Side-chain edits in a minibinder against an antitoxin domain protein

The target was the antitoxin Xre/MbcA/ParS-like toxin-binding domain-containing protein.

Target sequence: MLLQPIETTPSASQTPVITEEEAGALARTTVNLFRAWNLSDAEACILLGGLSARTWARWKEGQIGRIDRDLRMRMAHLMGIHKGLRYLFKDPARGYAWIRKPNDAFAGQSALDLMLRGEMADLSAMREWLDAERGAW

Starting binder sequence: GVDMEKAARQVKELMEQYKEARKELSADEAKDRFVESLVDFFHRNGIKEIPSRAFLRWLADTFLDDEDNMKLLHGQVLEILEIFAKKEQ

Backbone model:
Amino acid sequence: MLLQPIETTPSASQTPVITEEEAGALARTTVNLFRAWNLSDAEACILLGGLSARTWARWKEGQIGRIDRDLRMRMAHLMGIHKGLRYLFKDPARGYAWIRKPNDAFAGQSALDLMLRGEMADLSAMREWLDAERGAW
Amino acid sequence: GVDMEKAARQVKELMEQYKEARKELSADEAKDRFVESLVDFFHRNGIKEIPSRAFLRWLADTFLDDEDNMKLLHGQVLEILEIFAKKEQ
Repeated sequence: MLLQPIETTPSASQTPVITEEEAGALARTTVNLFRAWNLSDAEACILLGGLSARTWARWKEGQIGRIDRDLRMRMAHLMGIHKGLRYLFKDPARGYAWIRKPNDAFAGQSALDLMLRGEMADLSAMREWLDAERGAW
Repeated sequence: GVDMEKAARQVKELMEQYKEARKELSADEAKDRFVESLVDFFHRNGIKEIPSRAFLRWLADTFLDDEDNMKLLHGQVLEILEIFAKKEQ
């Protein structure tokens, strides 16, 4: 696949302070994102830092409770990962399929395998890797 | 409440205005105008305590300039409207 050069402003893209209501909106967006990524419920819970299956089921029904700072930061990283995938893959379906494909850059693991290790650092590392692939900014 | 069908059309119009602005403005300028248009949109729909401009700008930076991301943003703005409207009832 041929990646097109993308001119981007060099920036420290910084997550703003996210209020509780804003985090609730991000949670709803995250549900839609994970559906597009075709994640299982178990995978979704792992990426969200061990979110309970009951809480995840409530999110899918639009019932968003309190969201702590760790979970807000995880969602911000996931939005950044999604942005990176959309820059790299013109066809969304190819990007979503890519996250499950074994990848030599990951020693034969998929991007999803790395993220499923479940730590905040796994998400931030994936975000940074995708940003570097786009153009070393 | 809020007329969600009208709101959905309003958000689509704001996104078309963003695309048109990008033909003549830098991304930064067009995104700043888009954020102010979102502020006006929330006020027109009866929201007094709106999301911060910093949060709205972060969403614009994340989702604008890609057609599929703009569809996600459209839905996200409507979700925000629904959540914030409920808070004010």

All structures and outcomes here were computed predictions, and none was checked by experiment.

The first mutant, F55Y+K87Y, gave a large predicted loss against the starting design. F55, in the binder's third helix, had rested against target I18, E22 and L26, while K87, in the fourth helix, had formed a salt bridge with target E21. The mutant could not be placed reliably on the target. A hydroxyl in a greasy patch and the removal of a charge pair were both plausible causes.

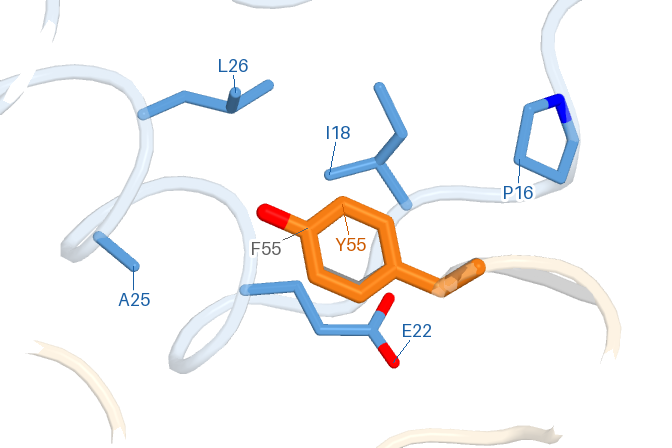
F55Y laid onto the earlier pose, with the old side chain gray, the new one orange, and target P16, I18, E22, A25 and L26 blue. Here and below, any dashes link polar atoms that lie close in one sampled model; only those that persist from model to model count as bonds in the text.

With P51A+L72A, predicted binding was also much weaker. The binder's loop residue P51 had leaned on target E22, and L72, in the fourth helix, had only grazed target H82. Again no dependable bound arrangement emerged. Proline may have held the loop in a useful shape, though its part could not be separated from that of the leucine.

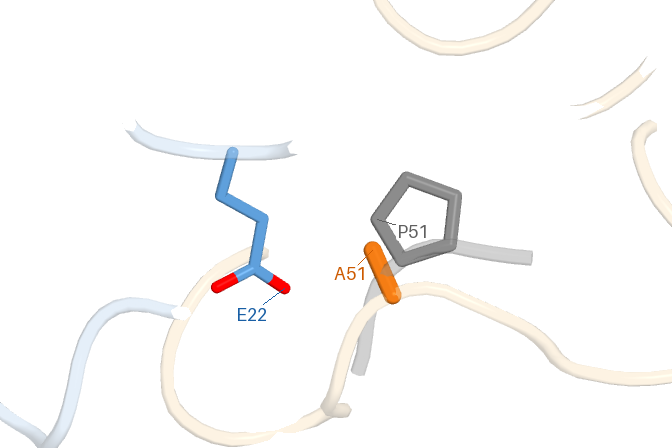
P51A beside target E22.

E82L left predicted binding about the same, and the starting design stayed in place. This fourth-helix glutamate had made a salt bridge with target R28, whereas leucine found no lasting partner. That charge pair apparently contributed little, as is common when water competes for both charges.

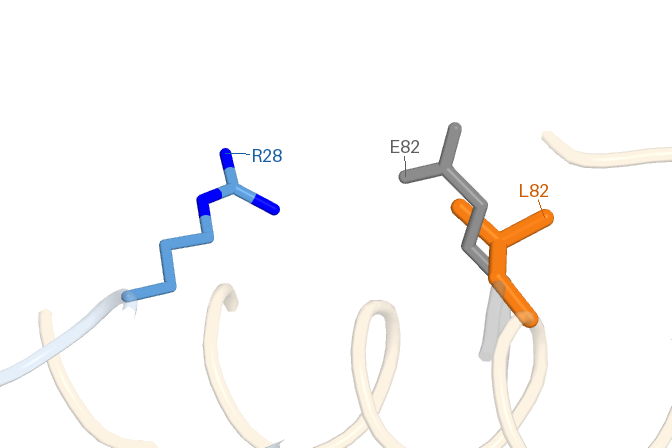
E82L near target R28.

D68E+N69M produced a large predicted gain and became the best design so far. Early in the binder's fourth helix, D68 had formed a salt bridge with target R86. The longer glutamate gave up that bridge but still lay against R86 and reached target P92. Methionine at 69 traded asparagine's hydrogen bond to target H82 for packing along H82 and K83, while staying against R86. Binder E79 also picked up target A25. A flexible, nonpolar side chain probably suited the histidine ring and the carbon stems of the basic residues, although neither edit was tested alone.

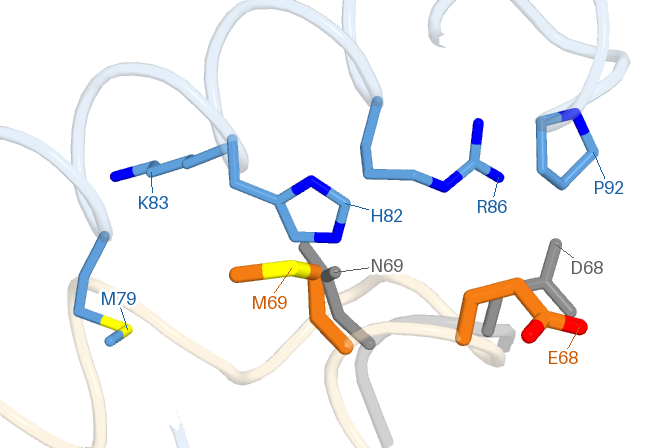
D68E+N69M among target M79, H82, K83, R86 and P92.

On that new background, F55M+K87E brought a large predicted loss. Binder F55 had covered target I18 and E22, and K87 had paired with target E21, but the mutant's placement was too uncertain to read contacts from. Methionine lacked the flat aromatic face, and glutamate at 87 would have faced another acid. Either could have been costly.

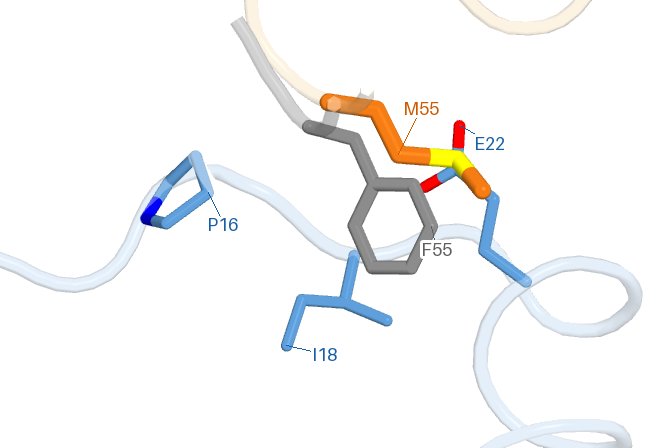
F55M laid onto the earlier pose, with target P16, I18 and E22.

Predicted binding was weaker for D66Y+L72R. In the binder loop before the fourth helix, D66 had made a salt bridge with target R86, and tyrosine lay against target P92 and Y96 instead. Arginine at 72 met target R35, putting two positive charges close together. The binder shifted, bringing its K31 near target R86 and losing the contacts of F55 with target I18 and T62 with target M79. The lost bridge and the charge repulsion seemed to outweigh the new contacts.

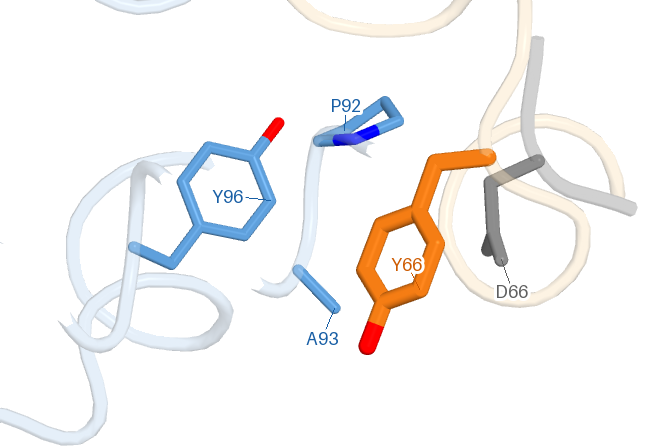
D66Y with target P92, A93 and Y96, the old binder laid onto the new pose.

S26K made no appreciable difference to predicted binding and was not kept. Neither serine nor lysine at this binder loop position engaged the target consistently, so the added charge presumably had little to act on.

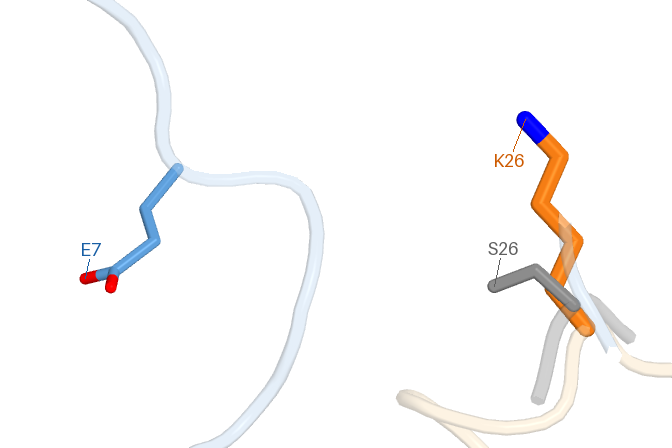
S26K shown with target E7.

The single edit W58L led to a predicted loss. From the binder's third helix, tryptophan had spanned target T15, P16, L26, A76 and M79, and leucine reached only M79. The binder settled differently, with some new contacts, but P51, F55 and F63 came away from target E22, I18 and M79, respectively. Being hydrophobic was evidently not enough here, and the patch appeared to need the breadth of the indole ring.

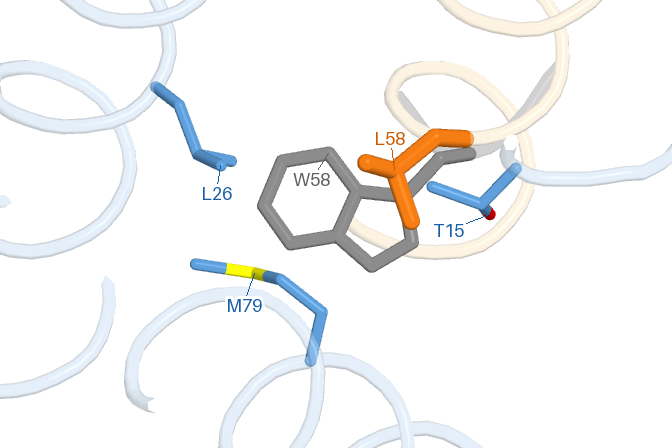
W58L with target T15, L26 and M79, the old binder laid onto the new pose.

S52T+K71D weakened predicted binding as well. Threonine in the binder's loop kept the backbone hydrogen bond that serine had made to target E22, and position 71, in the fourth helix, had no persistent contact before or after. The contacts did not explain this loss.

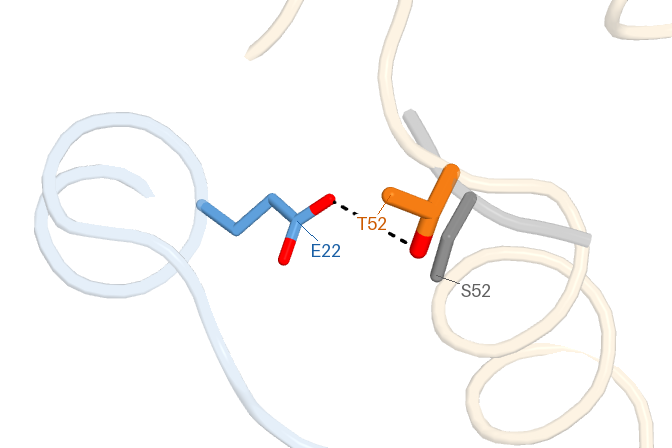
S52T next to target E22.

For Q76L, predicted binding was stronger, and the edit joined D68E+N69M in the best design so far. Glutamine, midway along the binder's fourth helix, had touched target A25 and hydrogen-bonded to T29. Leucine sat against both A25 and L26. Elsewhere, binder F55 gained target P16, and S52 lost its backbone bond to target E22. This nonpolar stretch of target helix seemed to reward a matching surface more than a hydrogen bond.

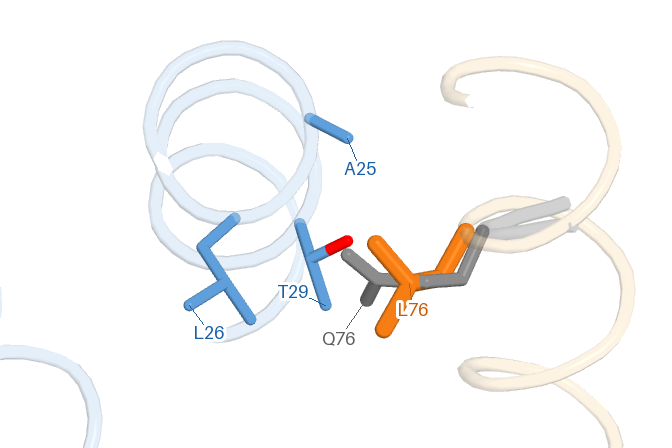
Q76L facing target A25, L26 and T29.

A large predicted loss followed from F55V+I80W. Valine at binder position 55 still touched target P16 and E22 but no longer reached I18. In the fourth helix, tryptophan at 80 kept isoleucine's contact with target A25, pressed against E22 and hydrogen-bonded to its backbone. Meanwhile binder W58, E68 and L76 lost target M79, P92 and L26, respectively. Shrinking one side chain while enlarging another may have spoiled the fit across the interface.

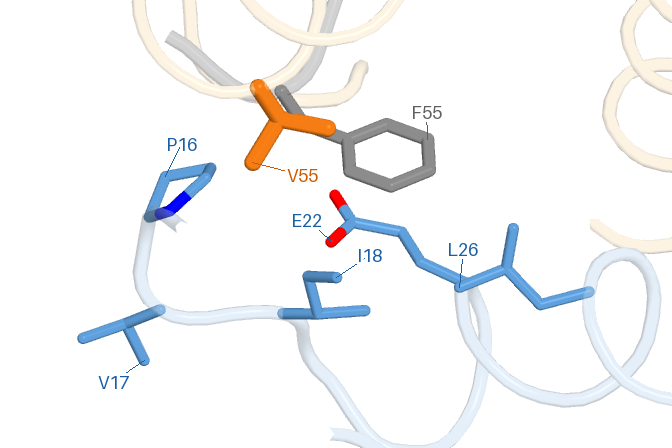
F55V among target P16, V17, I18, E22 and L26.

F63Y made predicted binding much weaker. The phenylalanine, in the binder's third helix, had nestled against target M79, while tyrosine only skimmed M79 and T29. Some contacts appeared elsewhere, but binder L72, L76 and E79 lost target T29, L26 and A25, respectively. Since the only addition was a hydroxyl, the likely reading was a snug, nonpolar site with neither room nor a partner for it.

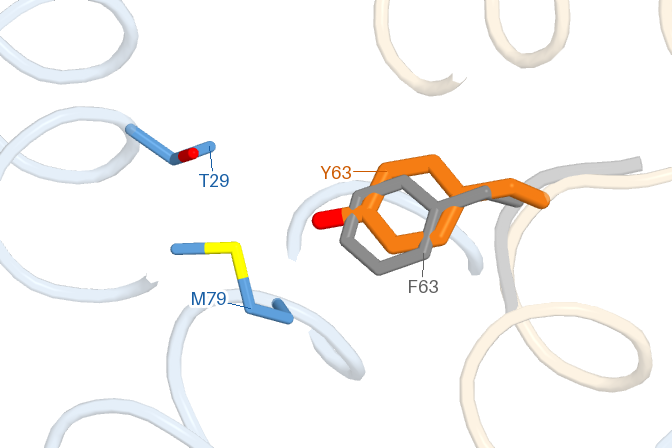
F63Y near target T29 and M79.

The outcome for W58Y+D61W, both in the binder's third helix, was a predicted loss. Tyrosine at 58 kept target P16 and A76 and added a hydrogen bond to the A76 backbone, but let go of L26 and M79. Position 61 bonded to target K83 through its backbone with either side chain. Reduced nonpolar coverage at 58 would agree with W58L, though D61W could have contributed.

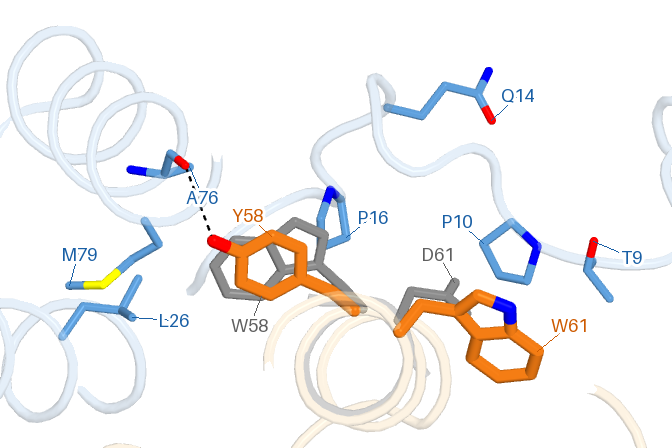
W58Y+D61W with target residues including P16, L26, A76 and M79.

A54W+I83Y also came out with weaker predicted binding. In the binder's third helix, A54 had scarcely reached target P16, and tryptophan lay across T15 and P16. In the fourth, tyrosine at 83 met target E21, G24 and A25, just as isoleucine had. These contacts offered no clear cause, but extra bulk had not helped.

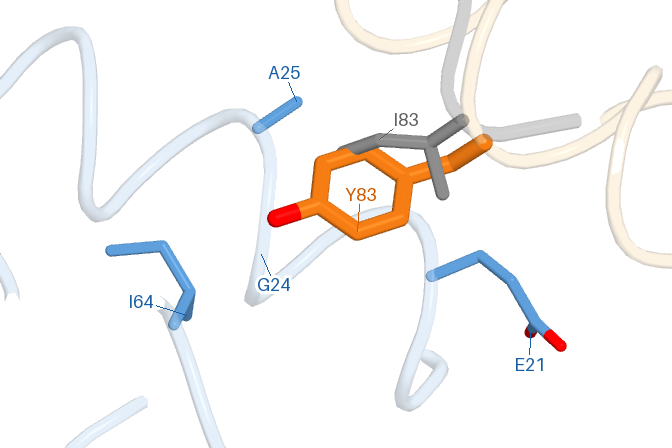
I83Y with target E21, G24, A25 and I64.

L72D+L76V yielded a predicted gain, and both edits entered the best design so far. Aspartate at binder position 72 preserved leucine's contact with target T29 and added a hydrogen bond to target H82. Valine at 76 held target A25 and L26 with a smaller side chain. Binder S52 regained its backbone bond to target E22, while F55 lost target P16 and F84 lost target E22. A short acid plausibly suited a spot near H82 where arginine had met a like charge, but the credit could not be divided between the edits.

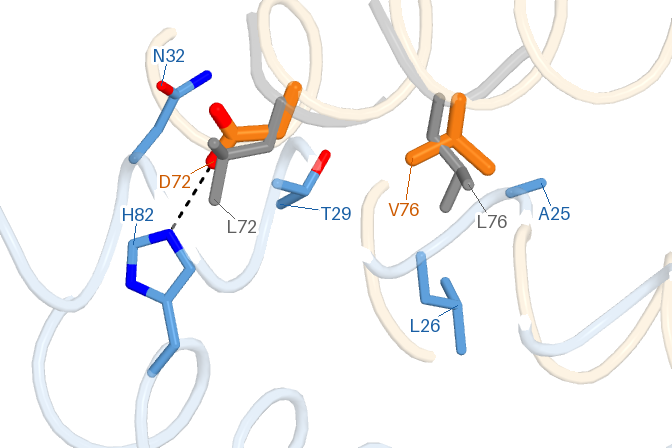
L72D+L76V facing target A25, L26, T29, N32 and H82.

Predicted binding fell steeply with I83E+F84A. Near the end of the binder's fourth helix, I83 had covered target E21, G24 and A25, and F84 had rested on E21. Neither replacement held on to the target, and binder P51 and S52 lost target E22, although F55 and I80 gained contacts. The loss probably reflected missing nonpolar cover, perhaps worsened by placing an acid near target E21.

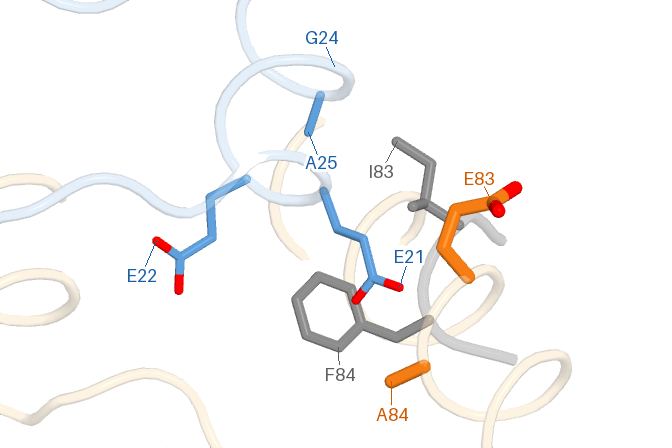
I83E+F84A near target E21, E22, G24 and A25.

E79A+I80A was roughly neutral for predicted binding and was not carried forward. Alanine at binder position 79 stayed against target A25 but gave up the salt bridge to target R28. Alanine at 80 only brushed A25, and binder F84 gained target E22. As with E82L, a charge pair with R28 looked dispensable.

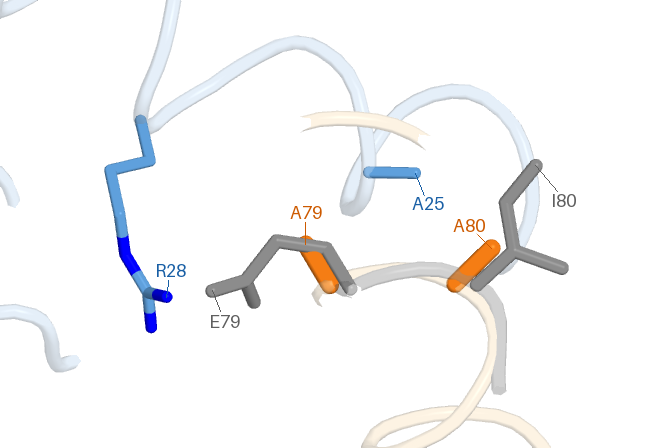
E79A+I80A beside target A25 and R28.

The best design overall carried D68E+N69M+L72D+L76V along the path described, which amounted to D68E+N69M+L72D+Q76V relative to the start. Its predicted binding was much stronger than that of the starting design, and its interface was modelled with confidence.

Final binder sequence: GVDMEKAARQVKELMEQYKEARKELSADEAKDRFVESLVDFFHRNGIKEIPSRAFLRWLADTFLDDEEMMKDLHGVVLEILEIFAKKEQ

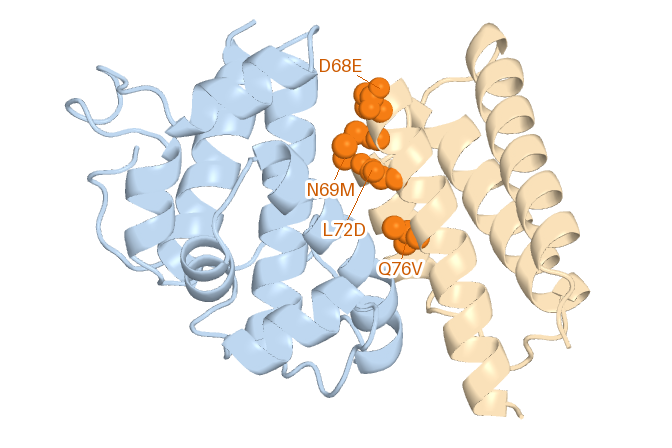
The whole final complex, with the target pale blue, the binder pale orange, and side chains that differ from the start as orange spheres.

Taken together, the predictions favored aromatic side chains on the binder's third helix. The clearest cases were tryptophan at 58, spanning target P16, L26, A76 and M79, and phenylalanine at 63, against M79. Phenylalanine at 55, over target I18 and E22, also looked important, though it was only ever replaced alongside another edit. On the fourth helix, the favored designs had methionine at 69 along target H82, K83 and R86, together with glutamate at 68, an aliphatic residue at 76 against target A25 and L26, and nonpolar cover from I83 and F84 around target E21.

Around that core, the predictions favored aspartate at binder position 66 for target R86, aspartate at 72 for target H82, lysine at 87 for target E21 and proline at 51 against target E22, all on the evidence of paired edits. Salt bridges to target R28 mattered little. The things to avoid were a hydroxyl at 63, smaller side chains at 58 and, less certainly, like charges facing each other or added bulk at 80 and 83.